The starting design is a 113-residue nanobody directed at the phage XkdN-like tail assembly chaperone (TAC) from Paenibacillus aquistagni. It sits across a patch of helices and strands, touching it with all three CDR loops and part of its framework. Every structure and outcome here comes from computation, not from an assay.

Target sequence: MNRDPRLTLADLVAKKLQKQEKKRKTKDYFVPSLEGNVLIEQPEEAIVLKSMDMMGDGNLTSIVAAYDYLIYNSIAVFRDPELHKEYEIIDPIDIVSALLELNERFQIGEAITKMSGIEDLGNDVKN

Starting nanobody: DVQLQASGGGSVQAGGSLRLSCVASQNISGIQLVGWYRQVPGSQRERVALIFGASIKYAGSVEGRFTISRDNAKNSIYLQMNNLKPEDSAVYYCRASRSESYWGQGTQVTVSS

In silico complex, binder last:
Amino acid sequence: MNRDPRLTLADLVAKKLQKQEKKRKTKDYFVPSLEGNVLIEQPEEAIVLKSMDMMGDGNLTSIVAAYDYLIYNSIAVFRDPELHKEYEIIDPIDIVSALLELNERFQIGEAITKMSGIEDLGNDVKN
Amino acid sequence: DVQLQASGGGSVQAGGSLRLSCVASQNISGIQLVGWYRQVPGSQRERVALIFGASIKYAGSVEGRFTISRDNAKNSIYLQMNNLKPEDSAVYYCRASRSESYWGQGTQVTVSS
């Protein structure tokens, strides 16, 4: 049996169909401040890339802002308009700091980064 | 998908009490946001009470008179309504939210003078 290692048209069509059917990863995450779990949904690639751009200067303020951005875009209940009303949120991103302690924002942000496969690359660069 | 079934409505005189129940078709222990809303014909639906994690919020007009609770073992959300007033008359809807929002069908509460 001969095997051709090059991708065929059929291979490319199958990969396109697999990509179209790919489900986002999810993870239940316990949040002490909420005394309960939230559902983390893997963010779109563009969200991850923007967060990396936001934290690129290495400033702690920038890193926290990037983590808030990741959290907001990865936890659907934080985007619920009824929740924003109850916490008097004007800028939607502020729901993250309103509900979570700083250490939780770091821990959850790191968990989302790890879920997306980026955390180890960032650590290698810093070291 | 979660289906919610609301019940417990009825007619009551002012000053009376009612307890609304909302039974979910699936386990709700992982749902962080649940609530009760009400609607009078011709008006927008308004929030009555909300549970988010350990936090509970009420509309100002019902605070001190209504109590929201949940029983995860029974897959149920409750609204205890005390000292009812005619302005509390409405259709009451329960809500649960995780990745998507789910609503009950509503139960009528009528408070007469």

Residues are numbered sequentially along each chain, not by an antibody scheme. In CDR1, Gln32 meets the target's Gly36 and Asn37, and Leu33 rests on its Val77 and Asp80. In CDR2, Phe52 lies among hydrophobic target residues, while Leu50 and Lys57 flank the target's Glu86. In CDR3, Arg95 and Ser97 engage the target's Asp80, and Arg98 reaches its Asp28. Framework residues Tyr37 and Arg47 contact the target's Glu82 and Glu86, respectively.

Each round makes one substitution in the current lead, the best design so far, and compares the two.

## Round 1: R95N

Is R95N, in CDR3, favourable or unfavourable for predicted binding?

Prediction: Strongly unfavourable.

Arg95 forms a salt bridge with Asp80, on a target loop. Asparagine is shorter and uncharged, and the variant has no reliable pose. A positive charge with enough reach probably matters here. The starting design remains the lead.

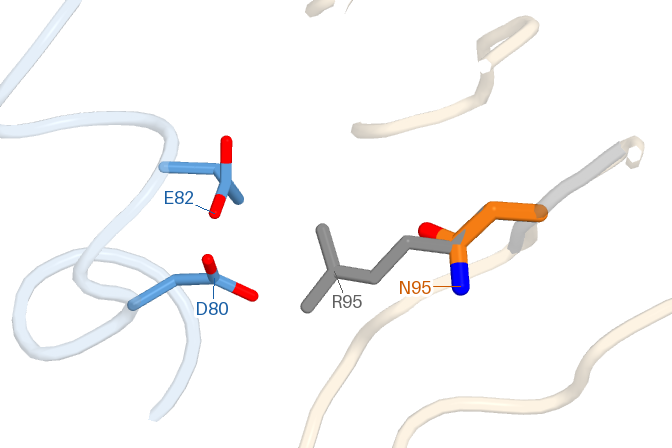
R95N overlaid on the earlier pose near Asp80 and Glu82, with the old side chain gray, the new one orange and target residues blue. Dashes in these pictures mark polar contacts in a single prediction; the text counts only contacts that most of the models share.

## Round 2: L50D

How does predicted affinity change with L50D, in CDR2?

Prediction: It falls steeply.

Leu50 rests against the target's helical Glu86. With aspartate, the complex cannot be modelled with confidence. The likely problem is a negative charge placed beside another, in exchange for a nonpolar contact. Leucine stays.

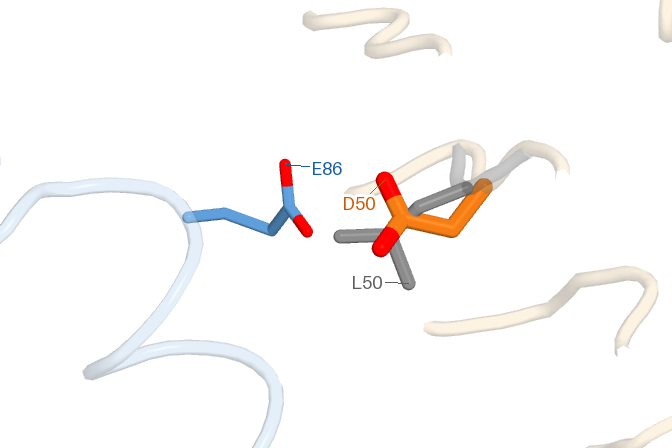
L50D overlaid on the earlier pose, beside the target's Glu86.

## Round 3: F52P

Does F52P, also in CDR2, push predicted affinity up or down?

Prediction: Down, a long way.

Phe52 nestles among the target's Leu34, Val77, Leu83 and Leu99. The proline variant finds no convincing placement. Proline offers far less hydrophobic surface and restricts the backbone, and either could be responsible. The lead is unchanged.

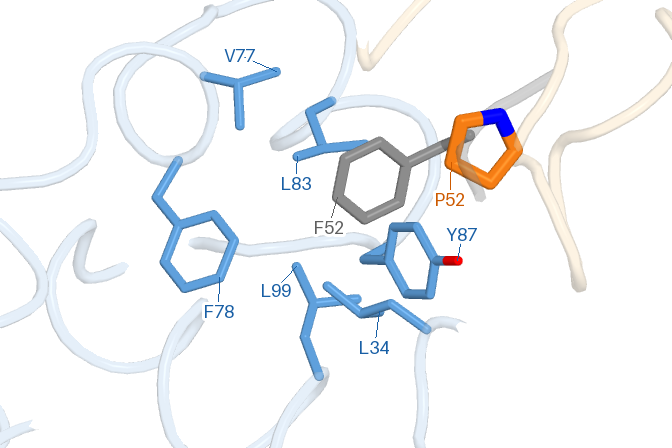
F52P overlaid on the earlier pose, among the target's Leu34, Val77, Leu83 and Leu99.

## Round 4: Q32Y

How is predicted binding affected by Q32Y, in CDR1?

Prediction: Very negatively.

Gln32 lies against the target's Gly36 and Asn37 and hydrogen bonds to the Asn37 backbone. Tyrosine leaves the pose uncertain. Its rigid ring may be unable to approach this strand as a slender, flexible side chain can, so the lead keeps glutamine.

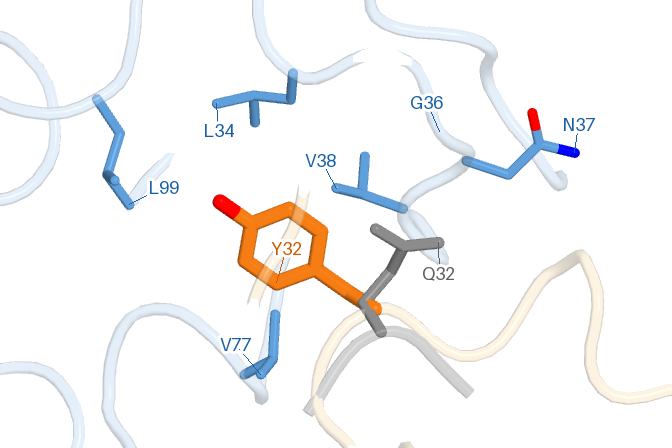
Q32Y beside the target's Gly36, Asn37 and Val38.

## Round 5: S97F

Does S97F, in CDR3, help or hurt predicted binding?

Prediction: It helps.

Ser97 makes a hydrogen bond to the target's Asp80. Phenylalanine gives that up and spreads across Ala76, Val77 and Asp80, while the binder's Leu33 trades its contact with Asp80 for one with Leu83. Covering nonpolar helix surface seems to be worth more than the lost bond. S97F joins the lead.

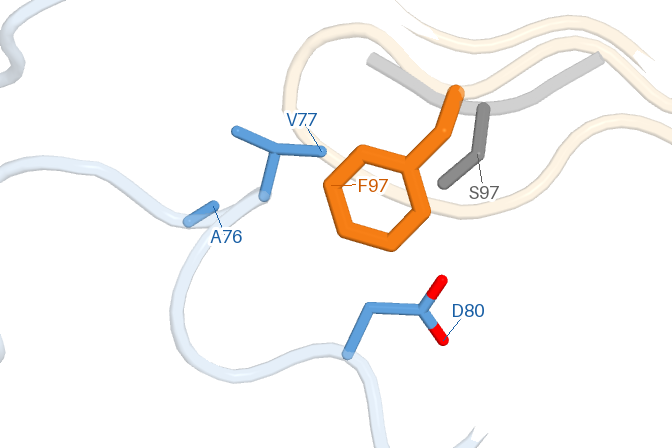
S97F with the target's Ala76, Val77 and Asp80.

## Round 6: F52Y

Is F52Y a favourable or unfavourable substitution for predicted binding?

Prediction: Unfavourable, by a wide margin.

In the current lead, Phe52 touches the target's Tyr87 as well as Leu34, Val77, Leu83 and Leu99. Tyrosine adds only a hydroxyl, yet no trustworthy pose emerges. This hydrophobic pocket may lack the room or the hydrogen-bonding partner that a hydroxyl needs. Phenylalanine is retained.

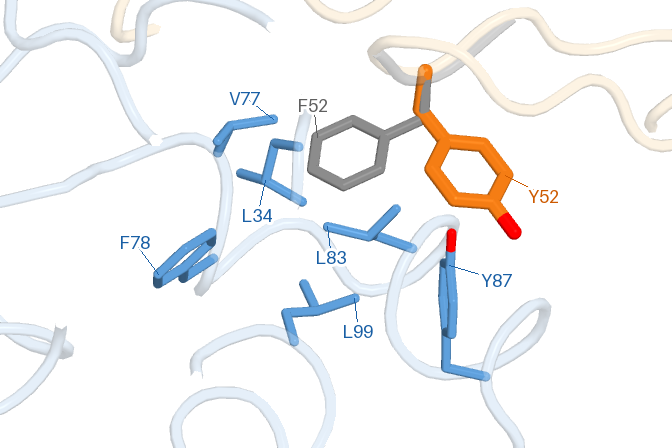
F52Y overlaid on the earlier pose, with the target's Val77, Leu83, Tyr87 and Leu99.

## Round 7: R98Y

What happens to predicted affinity with R98Y, in CDR3?

Prediction: It holds about steady.

Arg98 forms a salt bridge with the target's Asp28 and leans on Leu39, both on strands. Tyrosine hydrogen bonds to Asp28 and keeps the Leu39 contact. A donor on a sizeable side chain appears sufficient, with or without charge. With no clear gain, the lead keeps arginine.

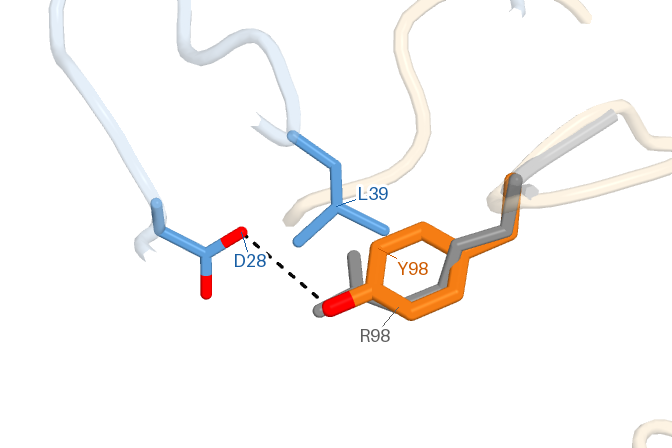
R98Y next to the target's Asp28 and Leu39.

## Round 8: L33R

Would you expect L33R, in CDR1, to move predicted affinity up or down?

Prediction: Sharply down.

Leu33 sits against the target's Val77 and Leu83, and the arginine variant cannot be placed reliably. Although the target has acidic residues nearby, this spot is nonpolar, and a long charged side chain is probably costly to bury there. The substitution is dropped.

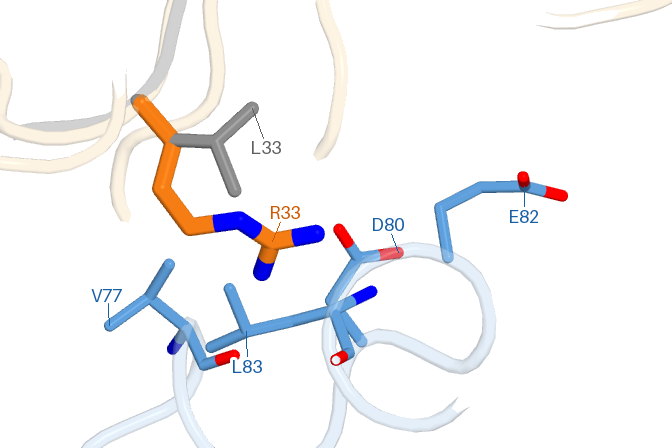
L33R overlaid on the earlier pose, near the target's Val77, Asp80, Glu82 and Leu83.

## Round 9: K57A

What does K57A, in CDR2, do to predicted binding?

Prediction: It affects it very negatively.

Lys57 lies along the target's Glu86 and Tyr87. Trimming it to a methyl group leaves the binding mode in doubt. Alanine presumably falls short of these residues, and it also removes a positive charge from beside a glutamate. The lead stays as it is.

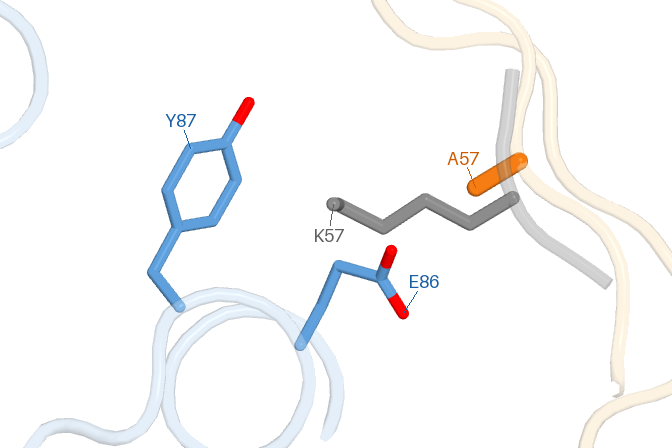
K57A with the target's Glu86 and Tyr87.

## Round 10: K57R

Is K57R a help or a hindrance to predicted binding?

Prediction: A help.

Lysine only rests against the target's Glu86 and Tyr87. Arginine keeps the Tyr87 contact, forms a salt bridge with Glu86 and hydrogen bonds to that residue's backbone. The charge is unchanged, so the gain likely comes from the reach and multiple donors of the guanidinium group. K57R is carried forward.

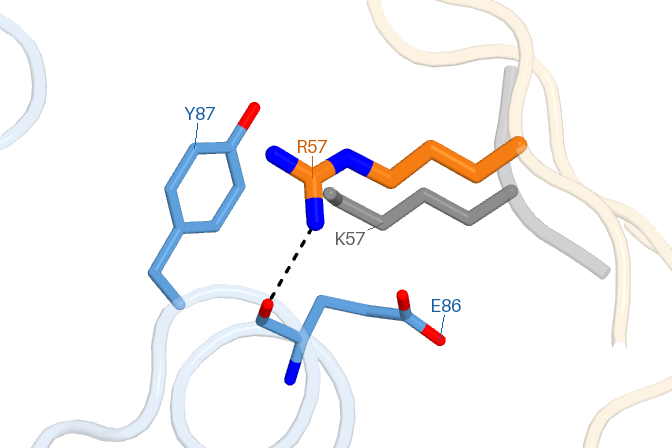
K57R with the target's Glu86 and Tyr87.

## Round 11: F97Y

For predicted binding, is F97Y favourable or unfavourable?

Prediction: Heavily unfavourable.

Phe97 covers the target's Ala76, Val77 and Asp80. With tyrosine there is no dependable pose. The extra hydroxyl might crowd the site, but the contacts do not explain so large a loss. Phe97 remains.

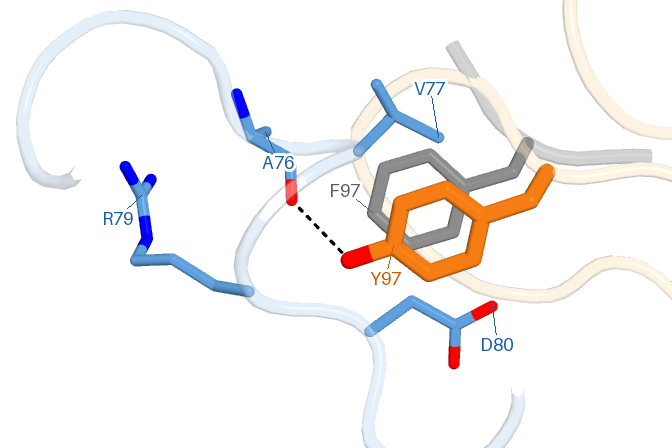
F97Y near the target's Ala76, Val77, Arg79 and Asp80.

## Round 12: G53F

How does predicted affinity respond to G53F, in CDR2?

Prediction: It rises.

Gly53 only grazes the target's Leu34. Phenylalanine reaches across Leu34, Gly36, Asn37 and Val38, where a helix gives way to a strand. There are costs: the binder's Phe52 loses contact with Leu34, Ala54 loses a backbone hydrogen bond to it, and Arg47 packs less against the target's Glu86. The newly covered surface apparently outweighs them, and G53F enters the lead.

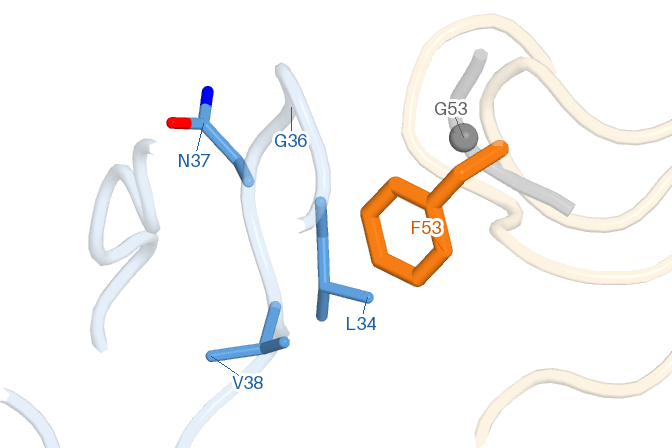
G53F with the target's Leu34, Gly36, Asn37 and Val38.

## Round 13: Q32E

Which way does Q32E send predicted affinity, up or down?

Prediction: Up.

In the current lead, Gln32 merely brushes the target's Asn37, Val38 and Leu39. Glutamate settles against Val38 and Val77 and hydrogen bonds to the Leu39 backbone, and the binder's Leu33 regains contact with Leu83. A carboxylate is a good acceptor for a backbone NH, which may explain why an acid suits this spot on a largely acidic surface. The lead takes on Q32E.

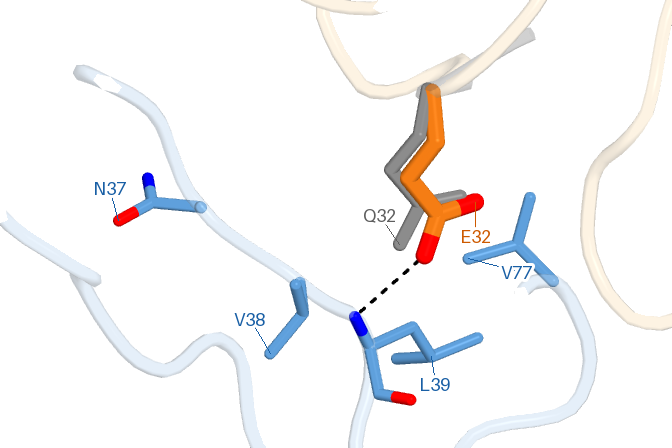
Q32E with the target's Asn37, Val38, Leu39 and Val77.

## Round 14: E32S

How does predicted binding fare with E32S?

Prediction: It suffers.

Serine loses the hydrogen bond to the target's Leu39 and the contact with Val38, and hardly reaches Val77. The binder's Leu33 also slips off Leu83. Polarity alone seems insufficient without the length to reach the strand. Glu32 stays.

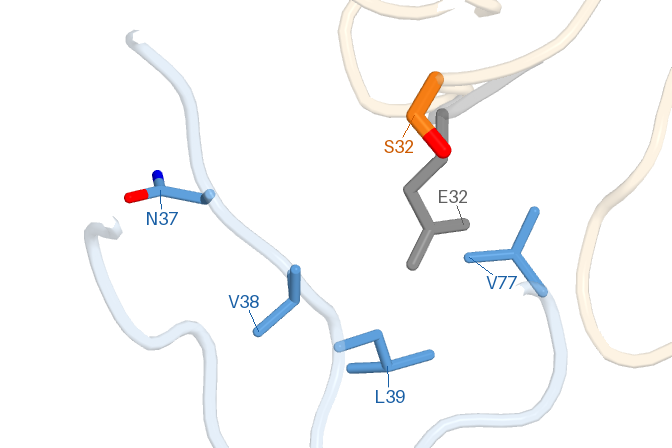
E32S with the target's Asn37, Val38, Leu39 and Val77.

## Round 15: F52I

Does F52I help predicted binding, or hurt it?

Prediction: Neither.

Phe52 now contacts the target's Val77, Leu83, Tyr87 and Leu99. Isoleucine keeps Leu83 and Tyr87 and picks up Glu86, but misses the other two. Elsewhere, the binder's Tyr37 gains a hydrogen bond to Glu82, while Leu33 loses Val77 and Phe53 loses Gly36 and Asn37. The changes roughly cancel, suggesting that in this lead a sizeable nonpolar side chain can stand in for the ring. The lead keeps Phe52.

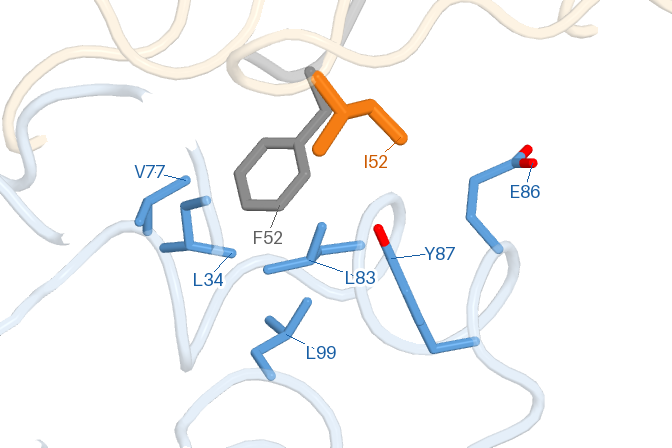
F52I among the target's Val77, Leu83, Glu86, Tyr87 and Leu99.

## Round 16: L50I

Does L50I count as favourable or unfavourable for predicted binding?

Prediction: Neither; it looks neutral.

Isoleucine rests on the target's Glu86 just as leucine does, although the binder's Leu33 loses touch with Val77. Unlike aspartate, it preserves size and nonpolar character, which seems to be enough. Leu50 is left in place.

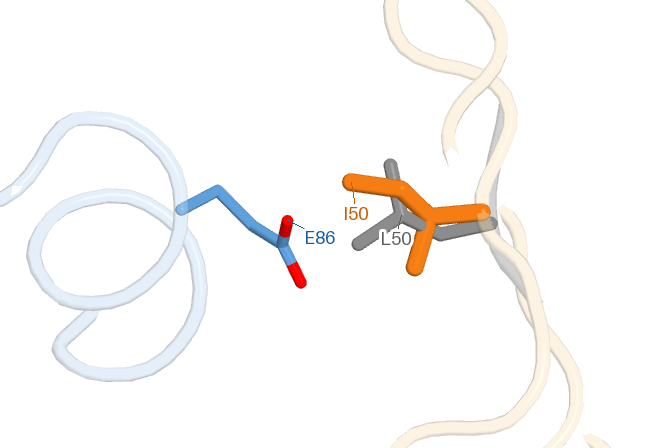
L50I beside the target's Glu86.

## Round 17: F97R

What change in predicted affinity follows from F97R?

Prediction: It falls.

Arginine replaces the ring's packing against the target's Ala76, Val77 and Asp80 with a salt bridge to Asp80 and a hydrogen bond to the Ala76 backbone. The binder's Arg95 also loses contact with Glu82. As with serine, polar bonds seem a poor substitute for nonpolar cover here, perhaps because Arg95 already partners Asp80. The substitution is not kept.

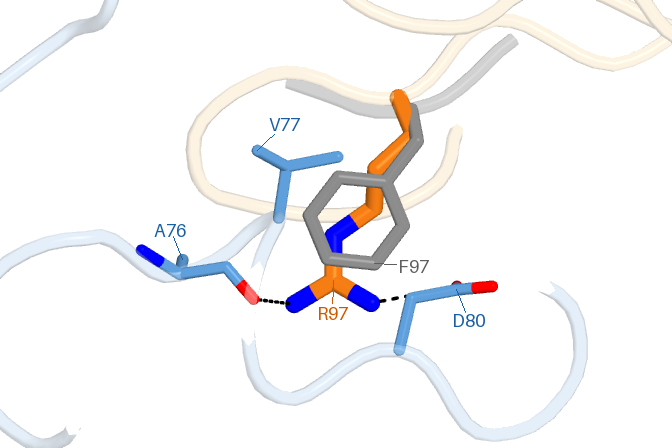
F97R with the target's Ala76, Val77 and Asp80.

## Round 18: F52N

Does predicted affinity go up or down with F52N?

Prediction: Far down.

Asparagine puts a small polar amide where Phe52 meets the target's Val77, Leu83, Tyr87 and Leu99, and no credible pose results. Together with the proline, tyrosine and isoleucine variants, this suggests that the pocket needs both bulk and a fully nonpolar side chain. The lead is unchanged.

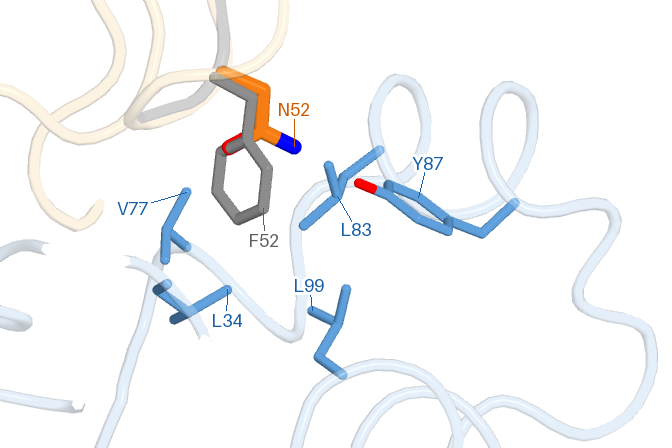
F52N overlaid on the earlier pose, with the target's Val77, Leu83, Tyr87 and Leu99.

## Round 19: R57V

How is predicted binding affected by R57V?

Prediction: Negatively, and severely so.

Valine still touches the target's Glu86, but loses arginine's salt bridge, backbone hydrogen bond and contact with Tyr87. The loosening spreads: the binder's Leu33, Leu50 and Arg95 lose contact with Leu83, Glu86 and Glu82, respectively. As alanine also suggests, this position seems to need length and positive charge. Arg57 stays.

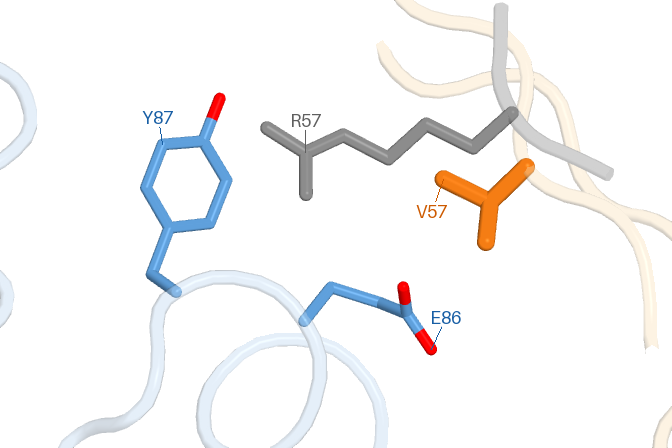
R57V with the target's Glu86 and Tyr87.

## What this target wants

The best design carries Q32E+G53F+K57R+S97F. Its predicted binding is far better than that of the starting design, and its interface is modelled with confidence.

Final nanobody: DVQLQASGGGSVQAGGSLRLSCVASQNISGIELVGWYRQVPGSQRERVALIFFASIRYAGSVEGRFTISRDNAKNSIYLQMNNLKPEDSAVYYCRAFRSESYWGQGTQVTVSS

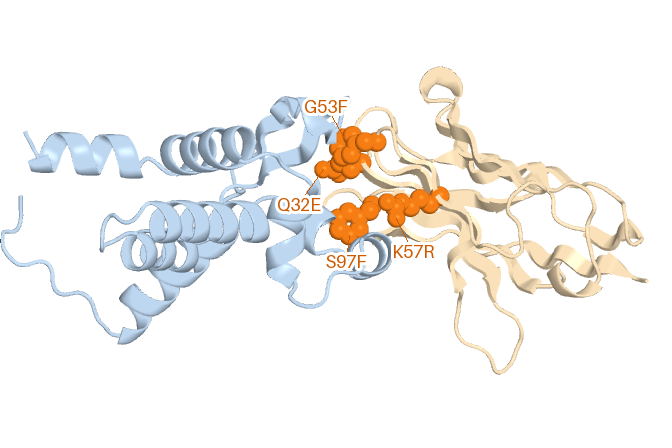
The whole final complex, with the target pale blue, the binder pale orange and the side chains that differ from the start as orange spheres.

The predictions favour a hydrophobic centre. The binder's Leu33, Phe52 and Phe97 cover the helical surface around the target's Val77 and Leu83, and Phe53 extends that cover to Leu34 and Val38. Isoleucine is tolerated at binder position 52, and either leucine or isoleucine serves at 50.

Around this centre, they favour long polar side chains with specific partners: Arg57 for the target's Glu86, Arg95 for its Asp80, and Glu32 for the backbone of its Leu39. Binder position 98 is more forgiving, with arginine or tyrosine able to engage the target's Asp28.

The changes to avoid, by these predictions, are shortening the binder's side chains at 32, 57 or 95, an acid at 50, tyrosine at 32, proline or asparagine at 52, and arginine at 33 or 97. Even the single hydroxyl that turns phenylalanine into tyrosine is strongly disfavoured at both 52 and 97.